# Shaping an antibody against the C-terminal domain of APC2

Our target is a protostome protein containing the C-terminal domain of anaphase-promoting complex subunit 2, or APC2. The site we care about is a mostly helical surface, where a hydrophobic patch lies among polar side chains.

Here is the target sequence, which may be just one domain of the protein: MFASQVFWSYILGMLTNLGGLSLDRIHSMLRMFALGGVSEAGECTRQQLRHFLEGKLREGQLICEDDLYKLP

And here is our starting binder, an antibody Fv: VH: QVQLVQSGGEVKKPGASVKVSCKASGYISDILIISWVRQAPGQGLEWMGWIDLGESTTKYAQKVQGRVSMTIDTHTSTANMELRSLRSDDTAVYYCAKNEIFLERFTVPLAIDVWGQGTTVTVSS VL: DVVMTQSPLSLPVTLGQPASISCRSSQSLLHSNGNNYVSWFQQRPGQSPRRLIYKASNRDSGVPDRFSGSGSGTDFTLKISRVEAEDVGVYYCMQNLQYPLTFGGGTKVEIK

The predicted pose of the binder on its target:
Amino acid sequence: MFASQVFWSYILGMLTNLGGLSLDRIHSMLRMFALGGVSEAGECTRQQLRHFLEGKLREGQLICEDDLYKLP
Amino acid sequence: QVQLVQSGGEVKKPGASVKVSCKASGYISDILIISWVRQAPGQGLEWMGWIDLGESTTKYAQKVQGRVSMTIDTHTSTANMELRSLRSDDTAVYYCAKNEIFLERFTVPLAIDVWGQGTTVTVSS
Amino acid sequence: DVVMTQSPLSLPVTLGQPASISCRSSQSLLHSNGNNYVSWFQQRPGQSPRRLIYKASNRDSGVPDRFSGSGSGTDFTLKISRVEAEDVGVYYCMQNLQYPLTFGGGTKVEIK
């Protein structure tokens, strides 16, 4: 289990400035934060992230087009 | 340390197109985002857009939207910027520049840091 | 678009004396996270720009400590504590809080 509030704040920042990103890119960037010692991103597996993003899609906080996650 | 090397200068007539290349070399991380910035003679700097070399996604400045295409050749780590329907006021030095990415809460700002040497494009009749 | 207004346009200075360049934005560049998203660049004659300062006050690696940035919100300053001959060129501020990224009009630093 990962700190969903923390991960969501970073994902919001990525999508606000970079636009659509793939699952693998978001995961890679979250791991970069973990290596810097800022968050517990190292506890987030690719499948945990996919499940989290699927939840955000269902809640309408994200859209996904051509395998890129975007803000509505 | 990334180095950016651009293609040579060009002279074009109004209505033509130009394609400027920007090759990245040195240490290249998984995330490389290239901005294009132009500078008309005796003028300041104008941001034209960026391309994310990994995702192939782009963002264009509204002023050039519809006339610009930014693409990538991933095998050579080369970004390309094409500007169509050239006018005399497109005469400028065109720079590619690397964006530094700061991973911060609620924002990931793109901070231009490393610049290519520039490519002079002259549009004259 | 965020307008970045620099002053002065031209700044003749005596070697060894301080120089101060102002940049004012049409909107606050202070993000709710506490950072100001302003960079400063130096363009020496005939060269491409070089970044000096990022996030208003952070000196880039390899930039001499005579360069410093300050300010918050809408008012930002680049200072050169003791101008050297190599500091001749045009200086630009840039905001990267929102798109499009926008630059100031430039300040030309010359030696008297």
């Amino acid at each position: 289990m990962f700190a969903s509030q923390v991960f969501w704040s970073y994902i919001l920042g990525m999508l606000t400035n970079l636009g659509g990103l793939s699952l693998d890119r978001i995961h890679s960037m979250l791991r970069m934060f973990a290596l810097g010692g800022v968050s517990e991103a190292g506890e987030c597996t690719r499948q945990q992230l996919r499940h989290f993003l699927e939840g955000k899609l269902r809640e309408g906080q994200l859209i996904c087009e051509d395998d890129l996650y975007k803000l509505p | 340390q990334v180095q950016l090397v651009q293609s040579g200068g060009e002279v074009k007539k109004p209505g033509a197109s130009v394609k400027v290349s920007c090759k990245a070399s040195g240490y290249i991380s998984d995330i490389l985002i290239i901005s294009w910035v132009r500078q008309a003679p005796g003028q300041g700097l104008e941001w034209m857009g960026w391309i994310d070399l990994g995702e192939s996604t782009t963002k264009y400045a509204q002023k050039v939207q519809g006339r610009v295409s930014m693409t990538i050749d991933t095998h050579t780590s080369t970004a390309n910027m094409e500007l169509r329907s050239l006018r005399s006021d497109d005469t400028a030095v065109y720079y590619c520049a690397k964006n530094e990415i700061f991973l911060e809460r609620f924002t990931v700002p793109l901070a231009i840091d490393v610049w290519g040497q520039g490519t002079t494009v002259t549009v004259s009749s | 678009d965020v307008v970045m207004t620099q002053s002065p346009l031209s700044l003749p200075v005596t070697l060894g004396q301080p120089a101060s360049i102002s940049c004012r934005s049409s909107q606050s560049l202070l993000h709710s996270n506490g950072n100001n998203y302003v960079s400063w660049f130096q363009q020496r004659p005939g060269q491409s720009p070089r970044r000096l300062i990022y996030k208003a006050s952070n000196r880039d690696s390899g930039v001499p400590d005579r360069f410093s940035g300050s300010g918050s919100g809408t008012d930002f300053t680049l200072k050169i504590s003791r101008v050297e001959a190599e500091d001749v060129g045009v200086y630009y501020c840039m905001q990267n809080l929102q798109y499009p990224l926008t630059f100031g009009g430039g300040t030309k630093v010359e030696i008297k």

Residues are numbered sequentially along each chain. Every structure and outcome here is a model's prediction, plausible but untested by experiment.

Let's get our bearings. Heavy-chain Asp52 and Glu55, in CDR-H2, form salt bridges with target Arg25, while heavy-chain Ile31 rests against target Arg25 and Met29. CDR-H3 runs along the target helix from Ser9 to Leu18 and reaches across to target Met32 and Phe33. Heavy-chain Trp50 and Leu110 cover target Leu18, and light-chain Tyr99 hydrogen-bonds to the backbone of target Asn17. This design is our running best as we begin.

## 1. Heavy-chain I33L+G54L+F106L

We start with substitutions in all three heavy-chain CDRs. Ile33 grazes target Leu18, Gly54 grazes target Arg25, and Phe106 lies against target Ser9, sharing a backbone hydrogen bond with it.

Predicted affinity for the target: much worse. The model cannot place this variant with confidence, so we have no new contacts to inspect and cannot single out a culprit. We keep the starting design.

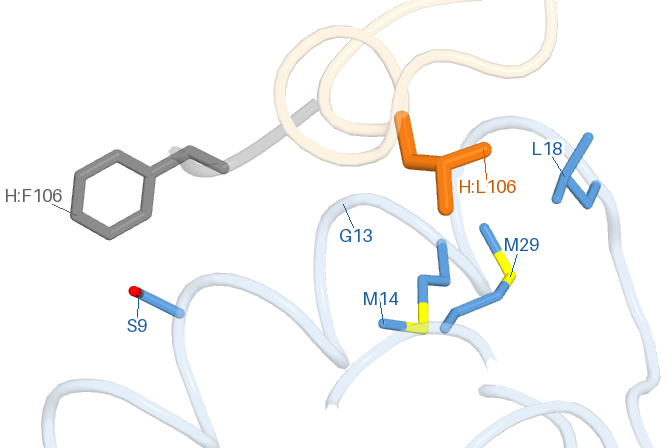
Heavy-chain F106L is laid onto the earlier design's pose, with the old side chain gray, the new one orange, and target Ser9, Gly13, Met14, Leu18 and Met29 blue. Here and below, any dashes link polar atoms that lie close in one sampled model; only those that persist from model to model count as bonds in the text.

## 2. Heavy-chain I101V

Heavy-chain Ile101, in CDR-H3, just reaches target Met29, and valine shortens it by a carbon. What I101V does, basically, is leave predicted binding as it was. Valine brushes target Met29 and Phe33, so the missing carbon probably contributes little. We stay with isoleucine.

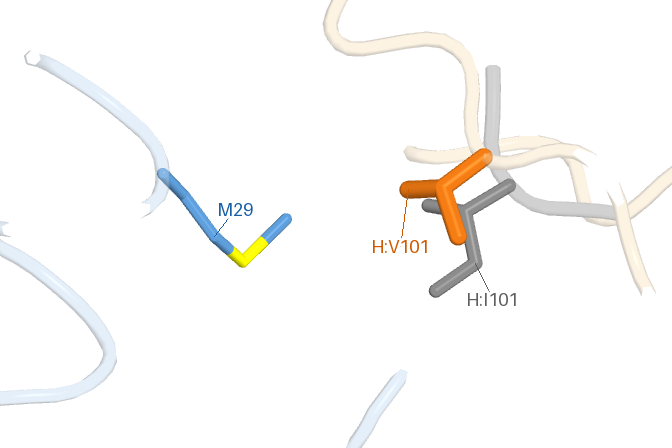
Heavy-chain I101V appears beside target Met29.

## 3. Heavy-chain E104R

Now we reverse a charge in CDR-H3, where heavy-chain Glu104 lightly contacts target Tyr10 and Phe33. Modelled binding under E104R is severely impaired, and no reliable pose emerges. Those faint contacts don't explain such a loss. Perhaps a positive charge next to heavy-chain Arg105 unsettles the loop. Glutamate stays.

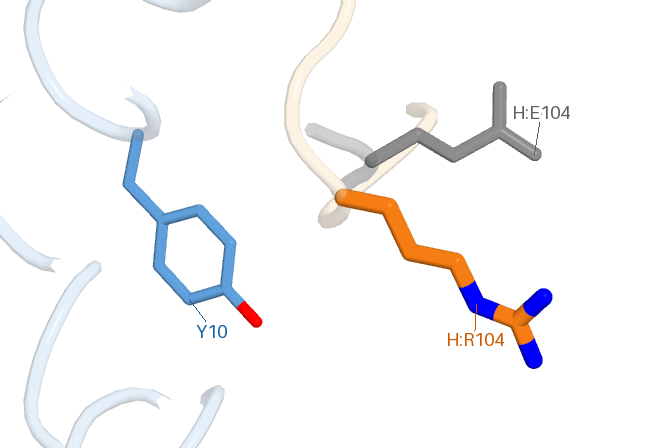
Heavy-chain E104R is shown with target Tyr10.

## 4. Heavy-chain S29P

Heavy-chain Ser29 sits in CDR-H1 and makes no lasting contact with the target. With S29P, affinity is expected to stay put. Proline makes no lasting contact either, and the loop apparently accepts its restricted backbone. The running best is unchanged.

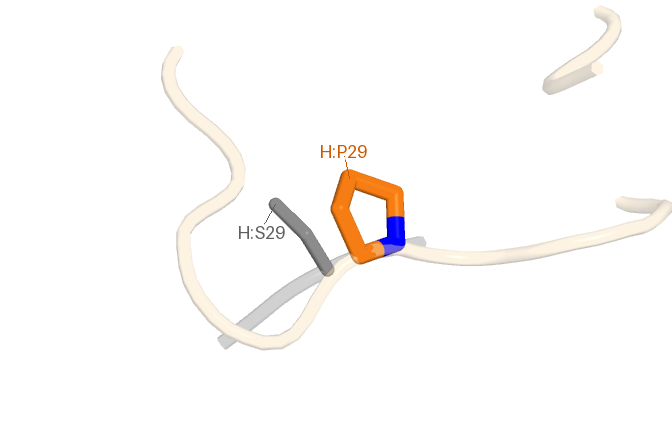
Heavy-chain S29P is shown, with no target residue near enough to draw.

## 5. Heavy-chain F106T

Back to heavy-chain Phe106, which leans on target Ser9 and bonds to it backbone to backbone. This time we try threonine. Predicted affinity: maintained.

Threonine loses the packing but keeps the hydrogen bond, and heavy-chain Val108 gains contact with target Leu18. A backbone bond needs no particular side chain, which may be why the ring is dispensable. With nothing gained overall, we keep phenylalanine.

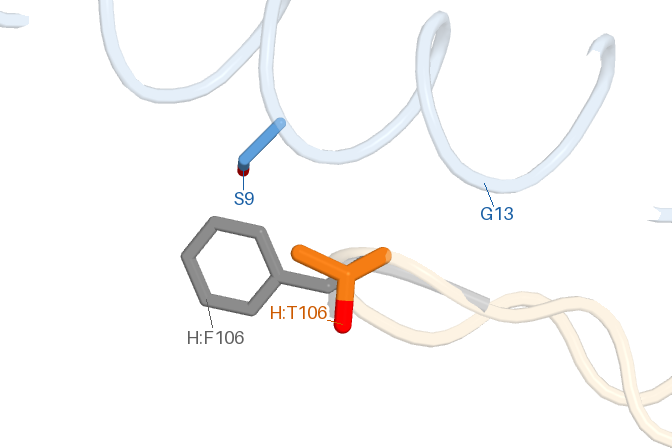
Heavy-chain F106T appears with target Ser9 and Gly13.

## 6. Heavy-chain S56R

Heavy-chain Ser56, in CDR-H2, has no regular partner on the target, and here it becomes a long, positively charged arginine. What S56R does is boost predicted binding, and this variant becomes the running best.

Notice that arginine finds no regular partner either. The new contacts are over in CDR-H3, where heavy-chain Val108 settles against target Leu18 and Met29. That extra hydrophobic contact could account for the gain, though how arginine would bring it about is unclear.

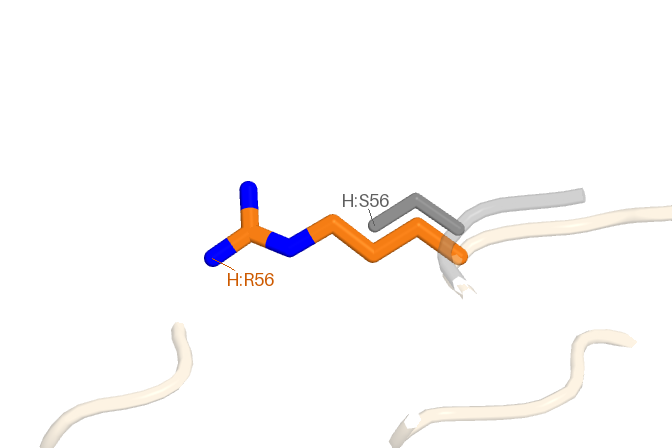
Heavy-chain S56R is shown, with no target residue within drawing distance.

## 7. Heavy-chain T107A

Heavy-chain Thr107, in CDR-H3, hydrogen-bonds to target Asn17, and alanine removes its hydroxyl. Computed binding under T107A is preserved.

Alanine only skims target Gly13 and Asn17, and heavy-chain Val108 loses its packing against target Met29. A hydrogen bond at an interface competes with bonds to water, so this one may bring little net benefit. The running best keeps threonine.

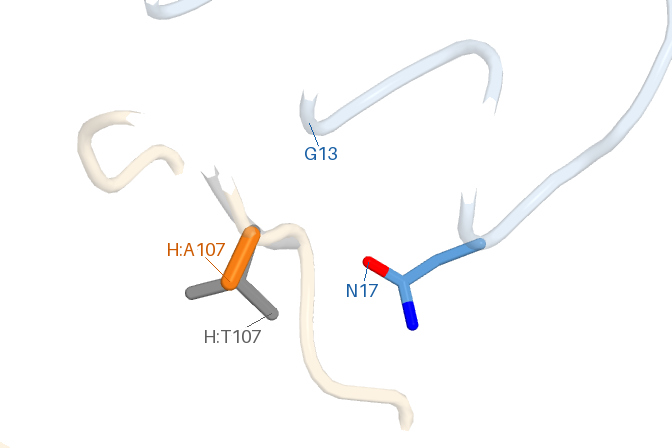
Heavy-chain T107A is drawn with target Gly13 and Asn17.

## 8. Heavy-chain L103Q

In the running best, heavy-chain Leu103 of CDR-H3 nestles among target Tyr10, Met14, Met29 and Phe33. If we substitute polar glutamine, affinity is predicted to stay about where it is.

That may surprise you. Glutamine merely grazes target Tyr10 and Met32, and heavy-chain Val108 loses its packing against target Leu18 and Met29. But Val108 also gains a backbone hydrogen bond with target Gly13, which may partly compensate. We retain leucine.

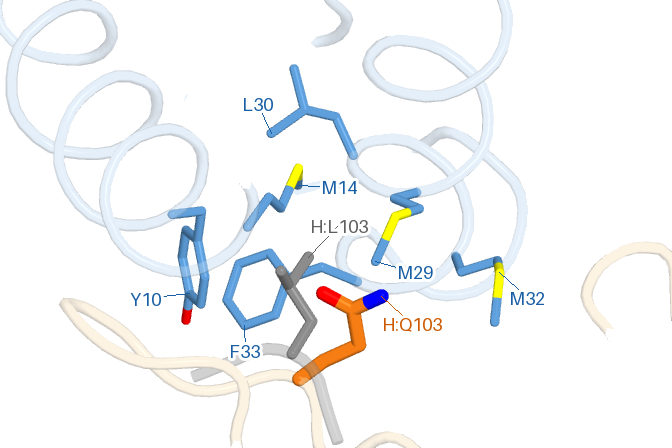
Heavy-chain L103Q appears with target Tyr10, Met14, Met29, Leu30, Met32 and Phe33.

## 9. Heavy-chain L53F

Heavy-chain Leu53, in CDR-H2, makes no consistent target contact, and we give it an aromatic ring. Predicted affinity: improved. L53F joins S56R in the running best.

Phenylalanine makes no consistent contact either, and heavy-chain Val108 loses its backbone hydrogen bond to target Asn17, so the contacts don't explain the gain. Possibly the ring steadies the loop carrying heavy-chain Asp52 and Glu55.

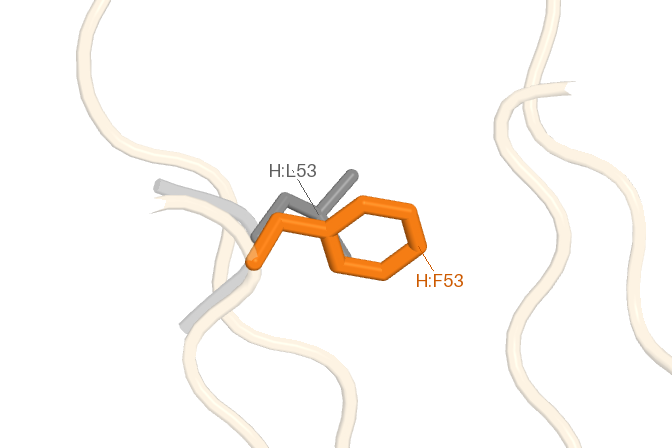
Heavy-chain L53F is shown, with no target residue close enough to include.

## 10. Heavy-chain S29P

We revisit S29P, now with L53F+S56R in place. Heavy-chain Ser29 still has no stable hold on the target. What proline does here is leave modelled binding as it was. It gains no stable contact, which again suggests a tolerant position. The running best stays as it is.

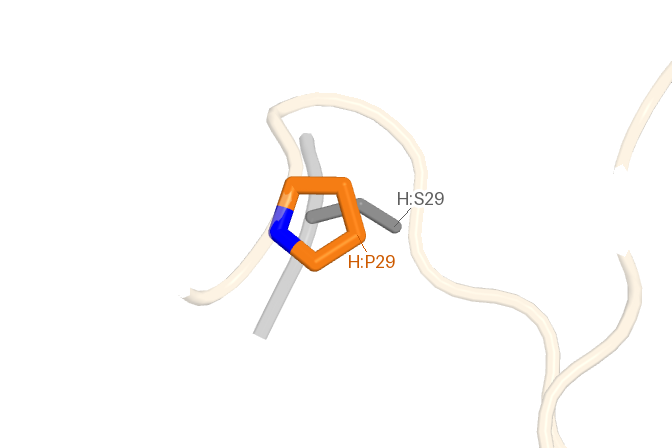
Heavy-chain S29P appears without target residues, as none is near enough.

## 11. Heavy-chain E55D

Heavy-chain Glu55 forms a salt bridge with target Arg25, hydrogen-bonds to the side chain and backbone of target Ser22, and lies against both residues and target Leu21. Aspartate offers the same charge, one carbon shorter.

Predicted binding under E55D is greatly impaired, and the model finds no convincing pose. The likely lesson is reach: a shorter acid may be unable to engage target Ser22 and Arg25 together. We keep glutamate.

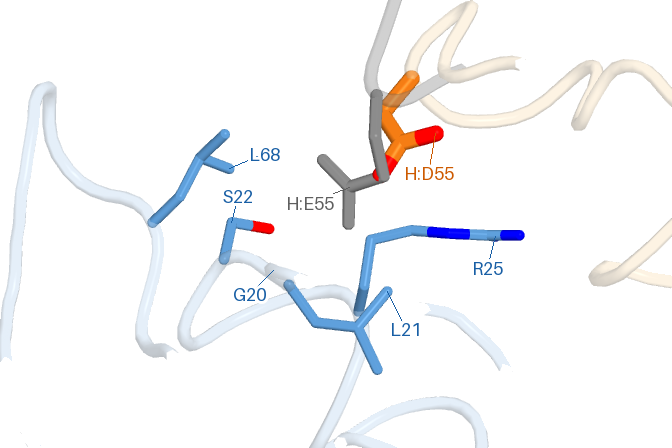
Heavy-chain E55D is drawn with target Gly20, Leu21, Ser22, Arg25 and Leu68.

## 12. Heavy-chain P109H

Heavy-chain Pro109, in CDR-H3, makes glancing contact with target Asn17. With P109H, affinity is expected to hold steady.

Histidine's contact is just as slight. Elsewhere, heavy-chain Ile31 picks up target Met32, and heavy-chain Val108 regains its backbone bond to target Asn17, with no clear net benefit. The loop seems not to depend on proline, but we don't adopt histidine.

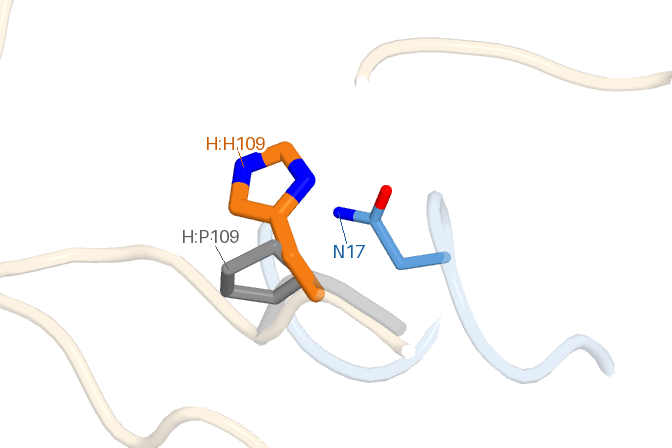
Heavy-chain P109H appears beside target Asn17.

## 13. Heavy-chain G54M

Heavy-chain Gly54 lies between the two CDR-H2 acids, just within reach of target Arg25. We substitute methionine. Predicted affinity: worsened.

Methionine still only grazes that arginine, so its bulk buys no packing. Glycine allows backbone angles that other residues resist, and this turn may need them. That would also fit variant 1, which includes G54L. Glycine stays.

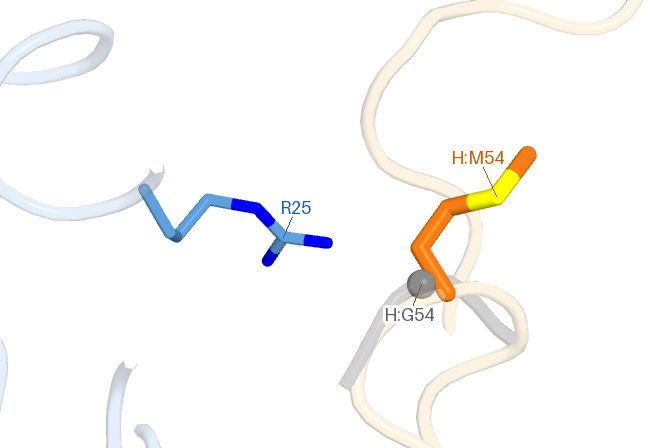
Heavy-chain G54M is shown with target Arg25.

## 14. Heavy-chain S29P+T107A+P109F

Here two familiar substitutions meet a new one. On the heavy chain, Ser29 has no lasting target contact, Thr107 hydrogen-bonds to target Asn17, and Pro109 brushes that same asparagine. What the combination does is boost predicted binding, and all three enter the running best.

The new side chains touch little. Heavy-chain Pro29 remains unengaged, Ala107 skims target Gly13 and Phe33, and Phe109 skims target Asn17. Elsewhere on the heavy chain, Ile31 gains packing against target Met32, Val108 recovers its backbone bond to target Asn17, and Glu55 loses packing against target Leu21.

The loops may be seating differently, but the same two contacts appear with P109H, so they are an incomplete explanation. S29P and T107A are each neutral in earlier backgrounds, and P109F is untested alone, so no single substitution gets the credit.

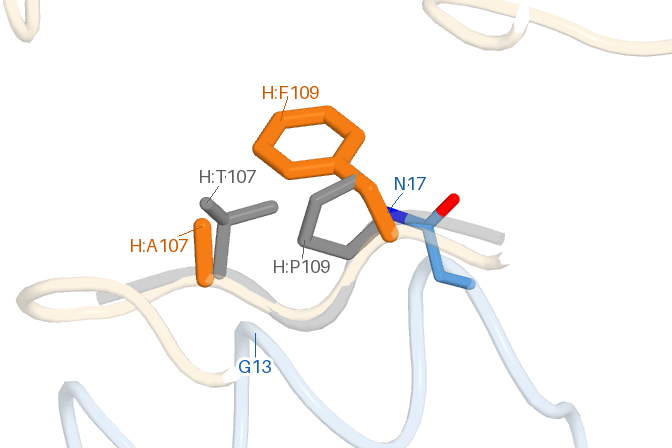
Heavy-chain T107A+P109F is drawn with target Gly13 and Asn17.

## 15. Heavy-chain I33L

Now we take I33L by itself. Heavy-chain Ile33, in CDR-H1, lightly touches target Leu18. Computed binding under I33L is impaired.

Leucine makes the same light contact, so the interface offers no explanation. Isoleucine branches closer to the backbone and may support the binder's own loops better. This substitution could also contribute to the loss in variant 1. We keep isoleucine.

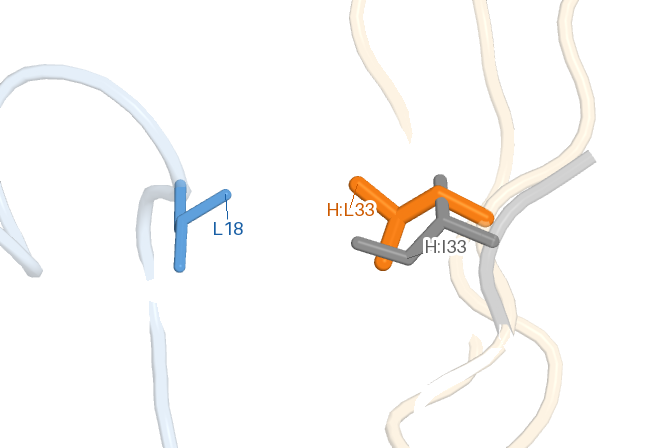
Heavy-chain I33L appears beside target Leu18.

## 16. Heavy-chain T57R

Heavy-chain Thr57, in CDR-H2, just reaches target Gly20 and Leu68. If we substitute arginine, affinity is predicted to decrease.

Yet arginine hydrogen-bonds to the backbone of target Leu18 and Gly20 and lies along both and target Gly19. Heavy-chain Ile101 gains packing against target Met29, and heavy-chain Leu103 trades target Met32 for Tyr10 and Met14. The cost seems to fall on heavy-chain Glu55, which loses its hydrogen bonds to target Ser22. Those may be worth more than the new contacts. Threonine stays.

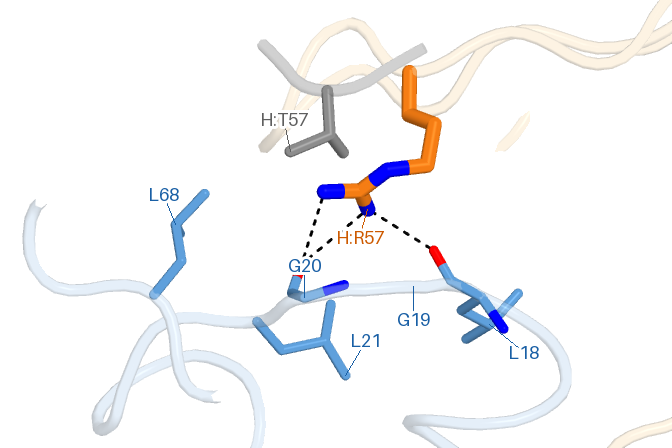
Heavy-chain T57R is shown with target Leu18, Gly19, Gly20, Leu21 and Leu68.

## What this target wants

Our overall best is variant 14, carrying heavy-chain S29P+L53F+S56R+T107A+P109F. It is predicted to bind far better than the starting design, and its interface is modelled with confidence.

Here is its sequence: VH: QVQLVQSGGEVKKPGASVKVSCKASGYIPDILIISWVRQAPGQGLEWMGWIDFGERTTKYAQKVQGRVSMTIDTHTSTANMELRSLRSDDTAVYYCAKNEIFLERFAVFLAIDVWGQGTTVTVSS VL: DVVMTQSPLSLPVTLGQPASISCRSSQSLLHSNGNNYVSWFQQRPGQSPRRLIYKASNRDSGVPDRFSGSGSGTDFTLKISRVEAEDVGVYYCMQNLQYPLTFGGGTKVEIK

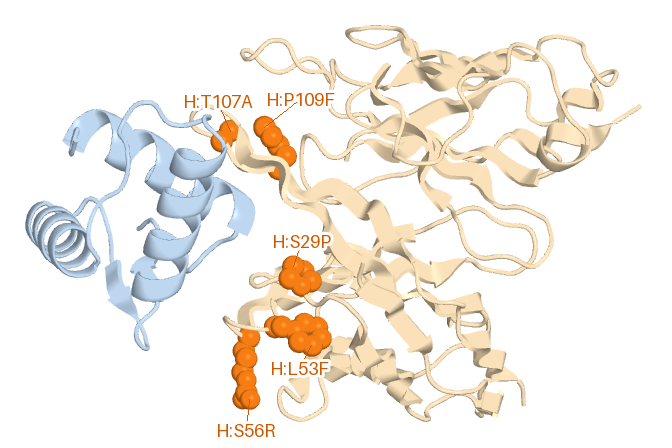
The whole final complex shows the target in pale blue, the binder in pale orange, and the side chains that differ from the start as orange spheres.

So what do the predictions favor? First, acids facing target Arg25: heavy-chain Asp52 and Glu55, the latter long enough to bond to target Ser22 as well. In the final design, heavy-chain Arg105 adds a salt bridge to target Glu40.

Second, hydrophobic cover for the helices. On the heavy chain, Val108 meets target Met14, Leu18, Met29 and Phe33; Trp50 and Leu110 share target Leu18; and Ile31 spans target Arg25, Met29 and Met32. Light-chain Tyr99 and the backbone of heavy-chain Val108 hydrogen-bond to target Asn17. These binder positions are never varied, so the case for them rests on contacts alone. Heavy-chain Leu103 and Phe106 add packing but tolerate glutamine and threonine, respectively.

Third, the predictions favor changes around the edge of those contacts: heavy-chain Phe53 and Arg56, and heavy-chain Pro29, Ala107 and Phe109 as a set.

Finally, on the heavy chain, they argue against shortening Glu55, turning Glu104 or Thr57 into arginine, adding bulk at Gly54, and swapping Ile33 for leucine. They favor keeping the hold on target Ser22 and Arg25 over adding contacts at its expense.